# Editing a minibinder against an LprI family protein

The target is a lysozyme inhibitor LprI family protein from Acinetobacter baumannii.

Target sequence: MPNQTALNNCSSNALNSANQKINTVYANYMKELSPTEKLQLKEAQRAWIQYKEKDCQFQSSPVLKGSLYPFVHNACLVEKTETRIKELQDMQECRSGNEPGCL

Starting binder: FLDWIIDEIRKNYNADEIRDFIIYLLQNANDLQKEIKERAGKGDPSKPPPSKKILKFLLRLAAKLEELLEEKKKQ

Predicted starting complex, target first:
């Protein structure tokens, strides 16, 4: 019992930290965008939020009825969130570097 | 992610608790492995197929916790 609660707590803390980071990265990138680009990124982020929730529910389904489900689900969310953070950071860096492939 | 979990466990749990985590993880990995083998000869549409990705994840975490346990023994 303590073992499962401890793993769930550790994974929840990791997810909270990843969520704080993506919120900061997103807010910082938004500051550099025009009003039209802000709307487009906002809609893309909303779609990504729905995608991560649904996909992690699907990927965690083998342990859905087990005591590990919260831990496995949180691990999936952290992985997707870290991937999205890198995507947002790469997009911002590309724009700042004024590279030809960037808008 | 695993580095995050290991760092949190290092900070908050002692060697006995880490040993219990390892036992818990290995028990769950063993149960999942049995389901993978049973599914090869048994189609149960009410159960989702066991995921080898989750099995690898559990075994990787257990291995990293074993490394952490050895660090704690040296202290």
């Amino acid at each position: 019992m303590p073992n499962q609660t401890a793993l769930n707590n550790c994974s929840s803390n990791a997810l909270n930290s990843a969520n704080q980071k993506i919120n900061t990265v997103y807010a910082n990138y938004m500051k550099e965008l025009s009003p039209t680009e802000k709307l487009q990124l906002k809609e893309a982020q909303r779609a990504w939020i729905q995608y991560k929730e649904k996909d992690c529910q699907f990927q965690s389904s083998p342990v859905l009825k087990g005591s590990l489900y919260p831990f496995v689900h949180n691990a999936c969310l952290v992985e997707k969130t870290e991937t999205r953070i890198k995507e947002l950071q790469d997009m911002q860096e590309c724009r700042s570097g004024n590279e030809p492939g960037c808008l | 992610f695993l580095d995050w979990i290991i760092d949190e466990i290092r900070k908050n749990y002692n060697a006995d608790e880490i040993r219990d985590f390892i036992i818990y993880l290995l028990q769950n990995a063993n149960d999942l492995q049995k389901e993978i083998k049973e599914r090869a000869g048994k189609g149960d549409p009410s159960k989702p197929p066991p995921s080898k990705k989750i099995l690898k994840f559990l075994l990787r975490l257990a291995a990293k916790l074993e490394e952490l346990l050895e660090e704690k023994k040296k202290q």

Nothing here is measured; every structure and outcome is a computed prediction.

1. Problem: Does p.Trp4Phe/p.Ile5Val, in the binder's first helix, give stronger binding than the starting design? Solution: Yes, stronger binding is predicted. Trp4 lies against target Ala14, whereas the smaller Phe4 meets Asn13 too. Val5 keeps isoleucine's contacts with target Cys10 and Phe71. Smaller hydrophobic groups may seat this helix better, though neither edit is tested alone. This variant becomes the working design.

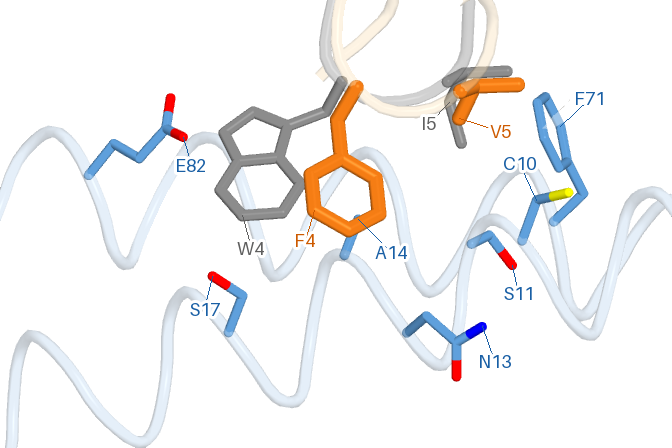
The p.Trp4Phe/p.Ile5Val edits, with old side chains gray, new ones orange, and target residues, including Cys10, Asn13, Ala14 and Phe71, blue. Each close-up shows one of several predicted models, with close polar atoms joined by dashes; only those that persist from model to model count as bonds in the text.

2. Problem: What happens to affinity when p.Asn28Ser is introduced into the binder's second helix? Solution: Predicted affinity holds steady. Asn28 rests on target Leu68, which the shorter serine only grazes, while binder Pro50 gains contact with target Gln59. The Leu68 contact may be minor, or its loss offset. The edit is not kept.

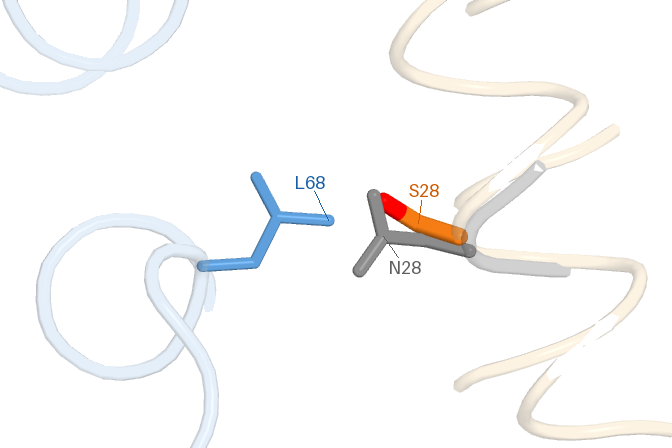
The p.Asn28Ser edit beside target Leu68.

3. Problem: Say whether p.Val5Leu, in the first helix, raises binding. Solution: It doesn't; it lowers predicted binding. Leucine meets target Cys10 and Phe71 as valine does, and binder Pro50 gains target Gln59, so the contacts do not explain the drop. The longer side chain may fit less comfortably. Val5 stays.

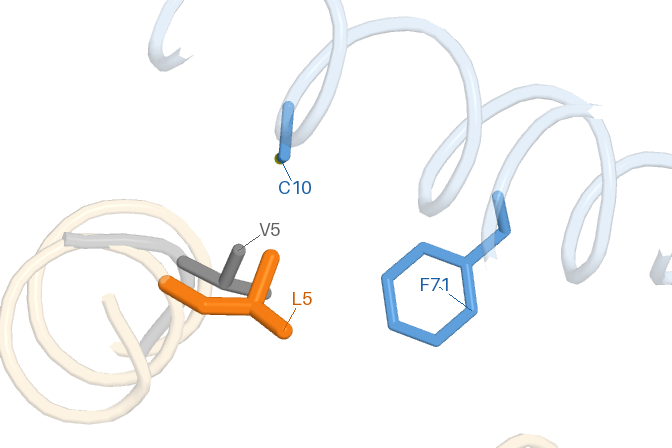
The p.Val5Leu edit with target Cys10 and Phe71.

4. Problem: Is p.Val5Gly/p.Ile9Ala/p.Glu35Lys, across the first two helices, worth making? Solution: Probably not; binding is predicted to fall sharply. Beforehand, Val5 sits against target Cys10 and Phe71, Ile9 brushes Leu7 and Cys10, and Glu35 brushes Pro62. The variant cannot be placed reliably. Glycine removes a hydrophobic side chain and may loosen the helix, but the other edits could contribute. All are dropped.

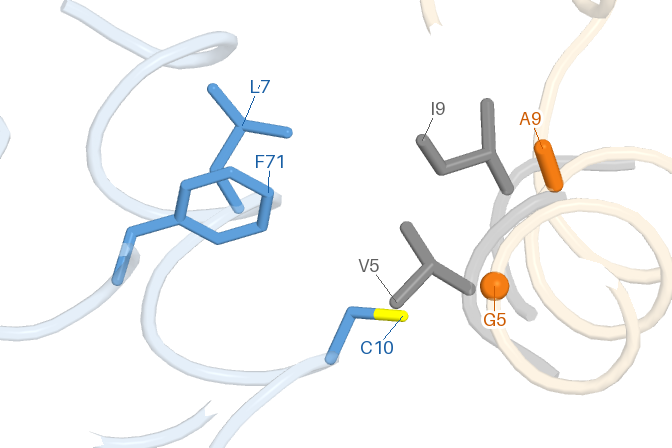
The p.Val5Gly/p.Ile9Ala edits with target Leu7, Cys10 and Phe71.

5. Problem: Does p.Phe1Trp/p.Val5Gln/p.Ile9Lys give stronger binding than the working design? Solution: No, predicted binding weakens greatly. Phe1, in the binder's opening loop, originally covers target Ser11, Ala14, Phe71, Ala75 and Val78; the variant's own pose is uncertain. A bulkier ring, or polar groups at positions 5 and 9, may suit this largely nonpolar surface poorly. The working design is unchanged.

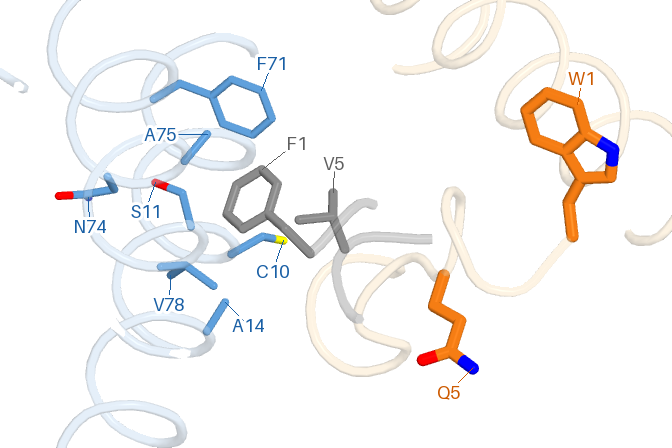
The p.Phe1Trp/p.Val5Gln edits, laid onto the earlier design's pose, near target Cys10, Ala14, Phe71 and Val78.

6. Problem: What happens to affinity with p.Phe21Thr in the second helix? Solution: Computed affinity stays about level. The ring lies on target Asn3 and Ala6, whereas threonine meets Leu7 instead. This trade suggests that an aromatic group is optional here. Phe21 is retained.

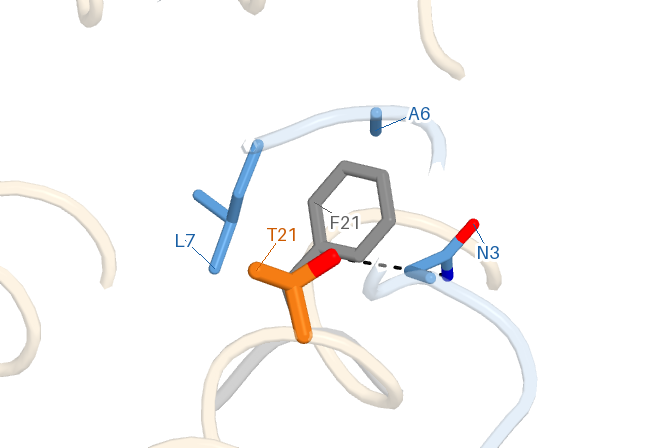
The p.Phe21Thr edit with target Asn3, Ala6 and Leu7.

7. Problem: Say whether p.Tyr13Ile, in the loop after the first helix, raises binding. Solution: It doesn't; modelled binding falls. Both side chains touch target Ala6, but binder Val5 loses target Cys10 and binder Tyr24 loses target Leu7. Tyrosine may help position the helices on either side, and it stays.

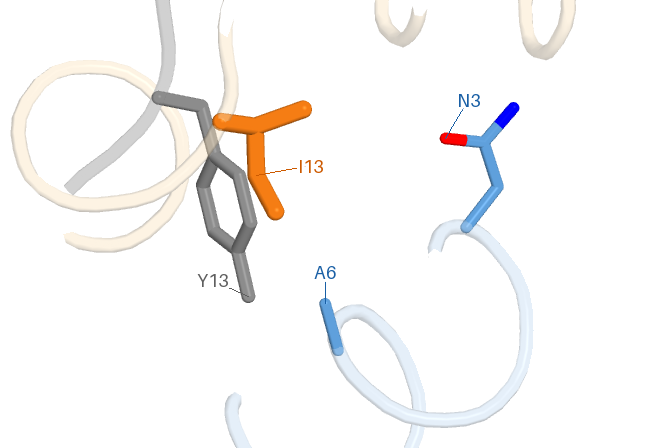
The p.Tyr13Ile edit beside target Asn3 and Ala6.

8. Problem: Is p.Asn28Phe/p.Ile54Val/p.Leu58Ser, in the second and third helices, worthwhile? Solution: Probably not; weaker binding is expected. In the working design, Asn28 and Leu58 contact target Leu68, and Ile54 covers target Pro62, Val63 and Val72. No dependable pose emerges for the variant. Reduced hydrophobic cover is a plausible cause, though the added ring could also interfere. None is carried forward.

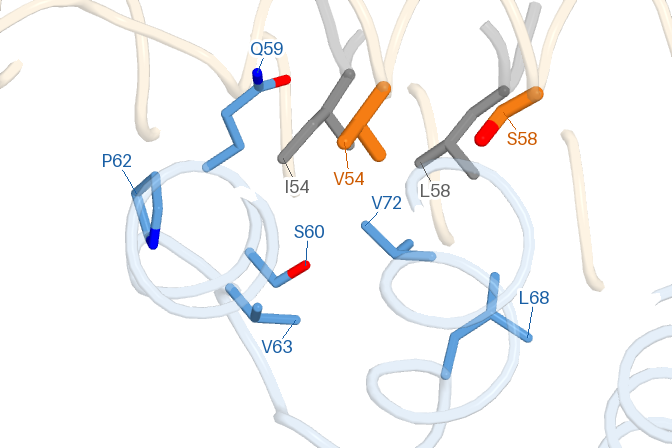
The p.Ile54Val/p.Leu58Ser edits near target Pro62, Val63, Leu68 and Val72.

9. Problem: Does p.Phe57Leu, in the third helix, strengthen binding? Solution: Yes, predicted binding is stronger. Phe57 contacts target Phe71 and Ala75, while leucine keeps only Phe71, so added contact does not explain the gain. A smaller, flexible hydrophobic group may settle more easily against the target's ring. Leu57 joins the working design.

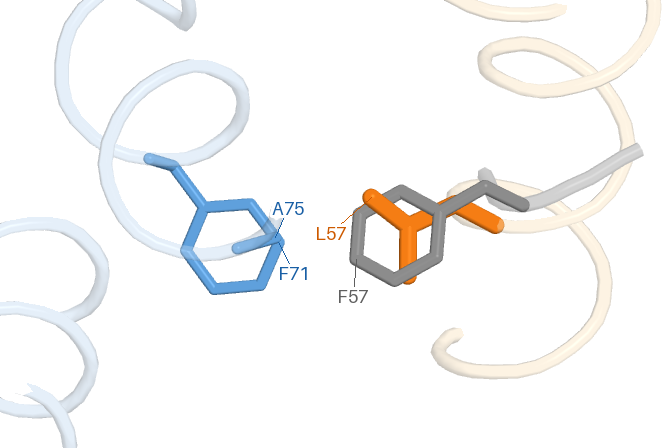
The p.Phe57Leu edit with target Phe71 and Ala75.

10. Problem: What happens to affinity when p.Phe21Ile/p.Ser51Val/p.Leu61Ala enters the second and third helices? Solution: Predicted affinity hardly moves. Ile21 adds target Leu7 to Asn3 and Ala6, and Val51 sits closer against target Pro62, but Ala61 scarcely reaches leucine's partner, target Phe71. Binder Val5, Leu57 and Leu58 gain target Ser11, Val72 and Phe71, respectively. Gains and losses may cancel. The edits are set aside.

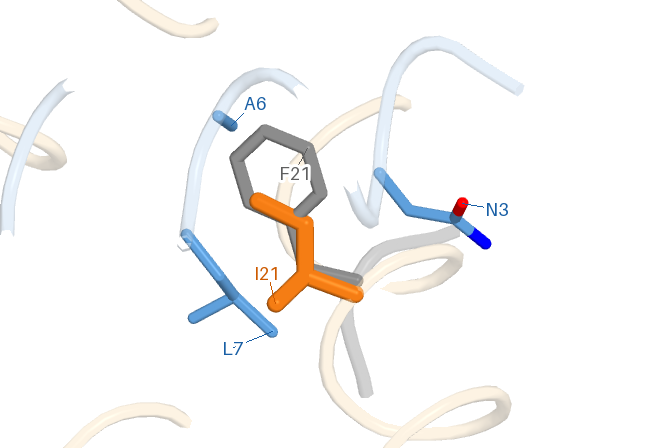
The p.Phe21Ile edit with target Asn3, Ala6 and Leu7.

11. Problem: Say whether p.Glu8Asp/p.Pro50Lys, in the first and third helices, raises binding. Solution: It does, by prediction. Asp8 preserves glutamate's contact with target Cys10 and hydrogen bond to Asn13. Pro50 only skims target Pro62, whereas Lys50 lies along Phe58, Gln59 and Pro62 and hydrogen-bonds to Ser61. Lysine's long carbon chain and polar tip plausibly suit this mixed surface, although its effect is not isolated. Both edits are kept.

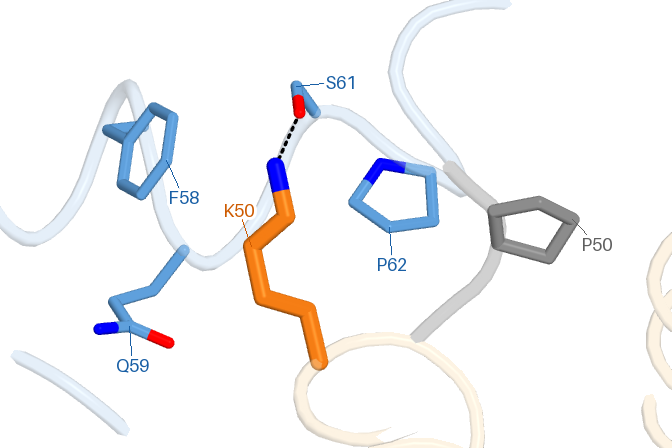
The p.Pro50Lys edit, with the old binder laid onto the new pose, beside target Phe58, Gln59, Ser61 and Pro62.

12. Problem: Is p.Phe1Tyr/p.Ile9Phe worth making in the binder? Solution: Probably not; a large fall in binding is predicted. Tyr1 keeps phenylalanine's contacts, adds target Asn74 and hydrogen-bonds to the backbone of target Phe71 and Ala75. Phe9 merely brushes target Leu7. Despite new contacts from binder Leu2, Leu57 and Leu58, Val5 loses target Cys10 and Phe71, and Asp8 loses its bond to Asn13. The added bulk may displace the first helix. Neither edit is kept.

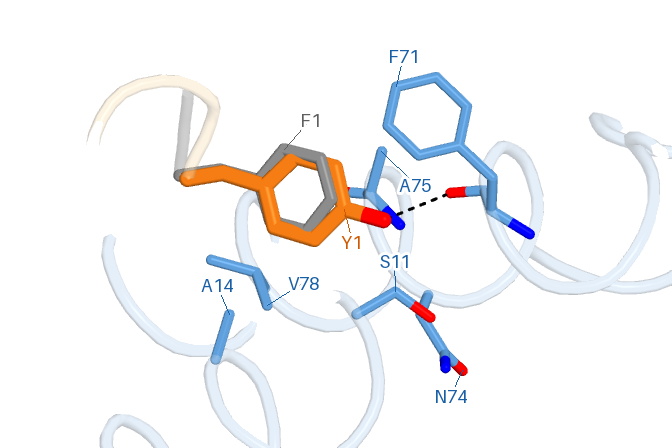
The p.Phe1Tyr edit near target Ala14, Phe71, Asn74 and Ala75.

13. Problem: Does p.Leu61Tyr, in the third helix, give stronger binding than the working design? Solution: No, modelled binding is far weaker. Tyrosine still meets target Phe71, but binder Val5 no longer does. Binder Phe1 and Leu57 gain target Asn74 and Val72, respectively, without making up the loss. The larger ring may crowd the groups around Phe71. Leu61 stays.

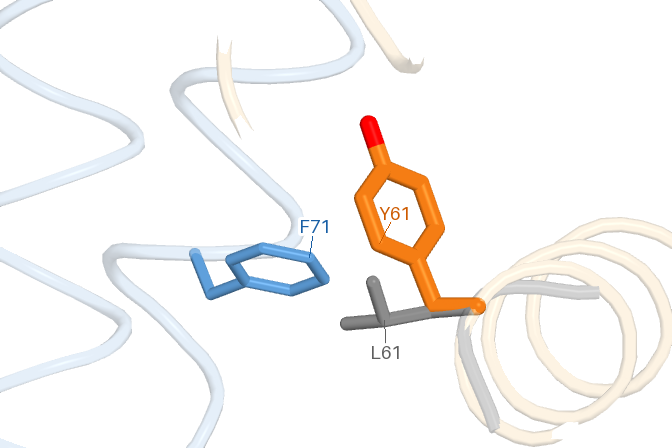
The p.Leu61Tyr edit beside target Phe71.

14. Problem: What happens to affinity when the binder takes p.Phe1Leu/p.Leu61Ile? Solution: Predicted affinity falls steeply. Leu1 gives up target Ala14 and Phe71, though it gains a backbone hydrogen bond to Glu82. Ile61 keeps target Phe71, but binder Val5 and Leu57 lose it, and Asp8's bond to target Asn13 breaks. Either edit might disturb this hydrophobic cluster, and both are dropped.

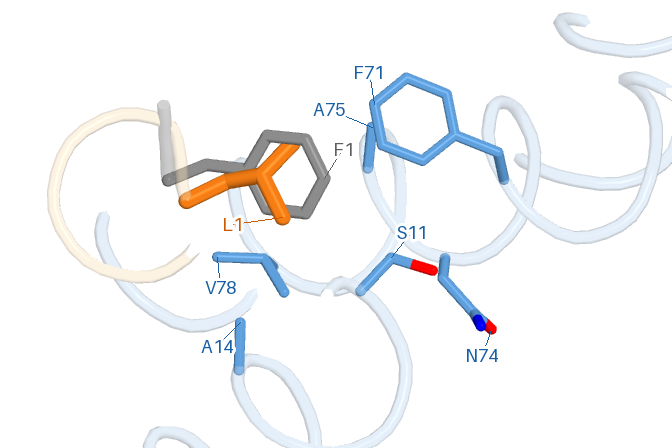
The p.Phe1Leu edit near target Ser11, Ala14, Phe71, Ala75 and Val78.

15. Problem: Say whether p.Asn28Gln/p.Lys47Gln/p.Pro48Leu, in the second and third helices, raises binding. Solution: It is predicted to. Gln28 trades asparagine's packing on target Leu68 for light contact with Ser67 and Leu68. Gln47 newly grazes target Ser61 and Pro62, and position 48 has no lasting contact before or after. These contacts leave the gain unexplained, though replacing proline may steady the helix. All three edits carry forward.

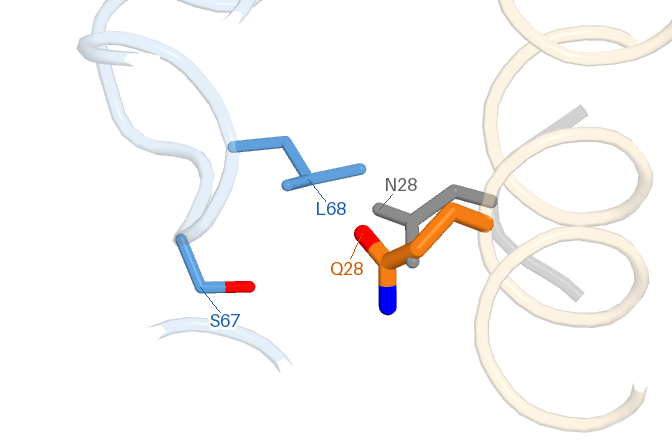
The p.Asn28Gln edit with target Ser67 and Leu68.

16. Problem: Is p.Asn12Lys/p.Asp20Gly/p.Leu61Ala, one edit in each helix, worthwhile? Solution: Probably, yes; a gain in binding is predicted. Lys12 begins to brush target Asn13, and Gly20, like aspartate, only skims target Asn3. Ala61 largely releases target Phe71, which binder Val5 also loses, while Leu57 gains target Ala75. Less crowding may help, but the contacts offer no clear cause. The edits are kept together.

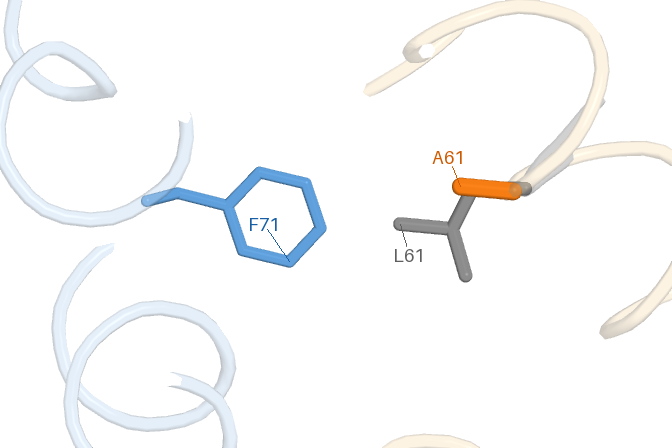
The p.Leu61Ala edit beside target Phe71.

This last variant is the best overall, with a confidently modelled interface and far better predicted binding than the start.

Final binder: FLDFVIDDIRKKYNADEIRGFIIYLLQQANDLQKEIKERAGKGDPSQLPKSKKILKLLLRAAAKLEELLEEKKKQ

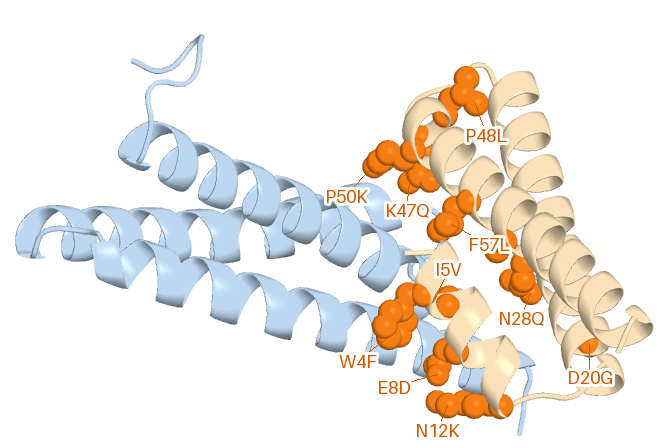
The final complex, with the target pale blue, the binder pale orange, and side chains that differ from the start as orange spheres.

The predictions favor closely fitted hydrophobic groups around target Phe71. Binder Phe1 spans that residue and its surroundings, Leu57 meets it too, and Ile54 covers target Pro62, Val63 and Val72. Along the target's first helix, they favor phenylalanine at binder position 4, compact valine at 5 and tyrosine at 13, while position 21 tolerates smaller side chains.

Polar contacts complete the modelled interface: binder Asp8, Tyr24 and Lys50 hydrogen-bond to target Asn13, Ser67 and Ser61, respectively, and binder Lys53 forms a salt bridge with target Glu79. No variant tests Tyr24 or Lys53.

In the binder, the predictions argue against leucine at 5, isoleucine at 13 and especially tyrosine at 61, where small alanine is accommodated. Combined edits also caution against replacing Phe1 or stripping hydrophobic bulk from positions 5, 9, 54 and 58. Extra contacts alone do not ensure better predicted binding; side-chain fit appears to matter more.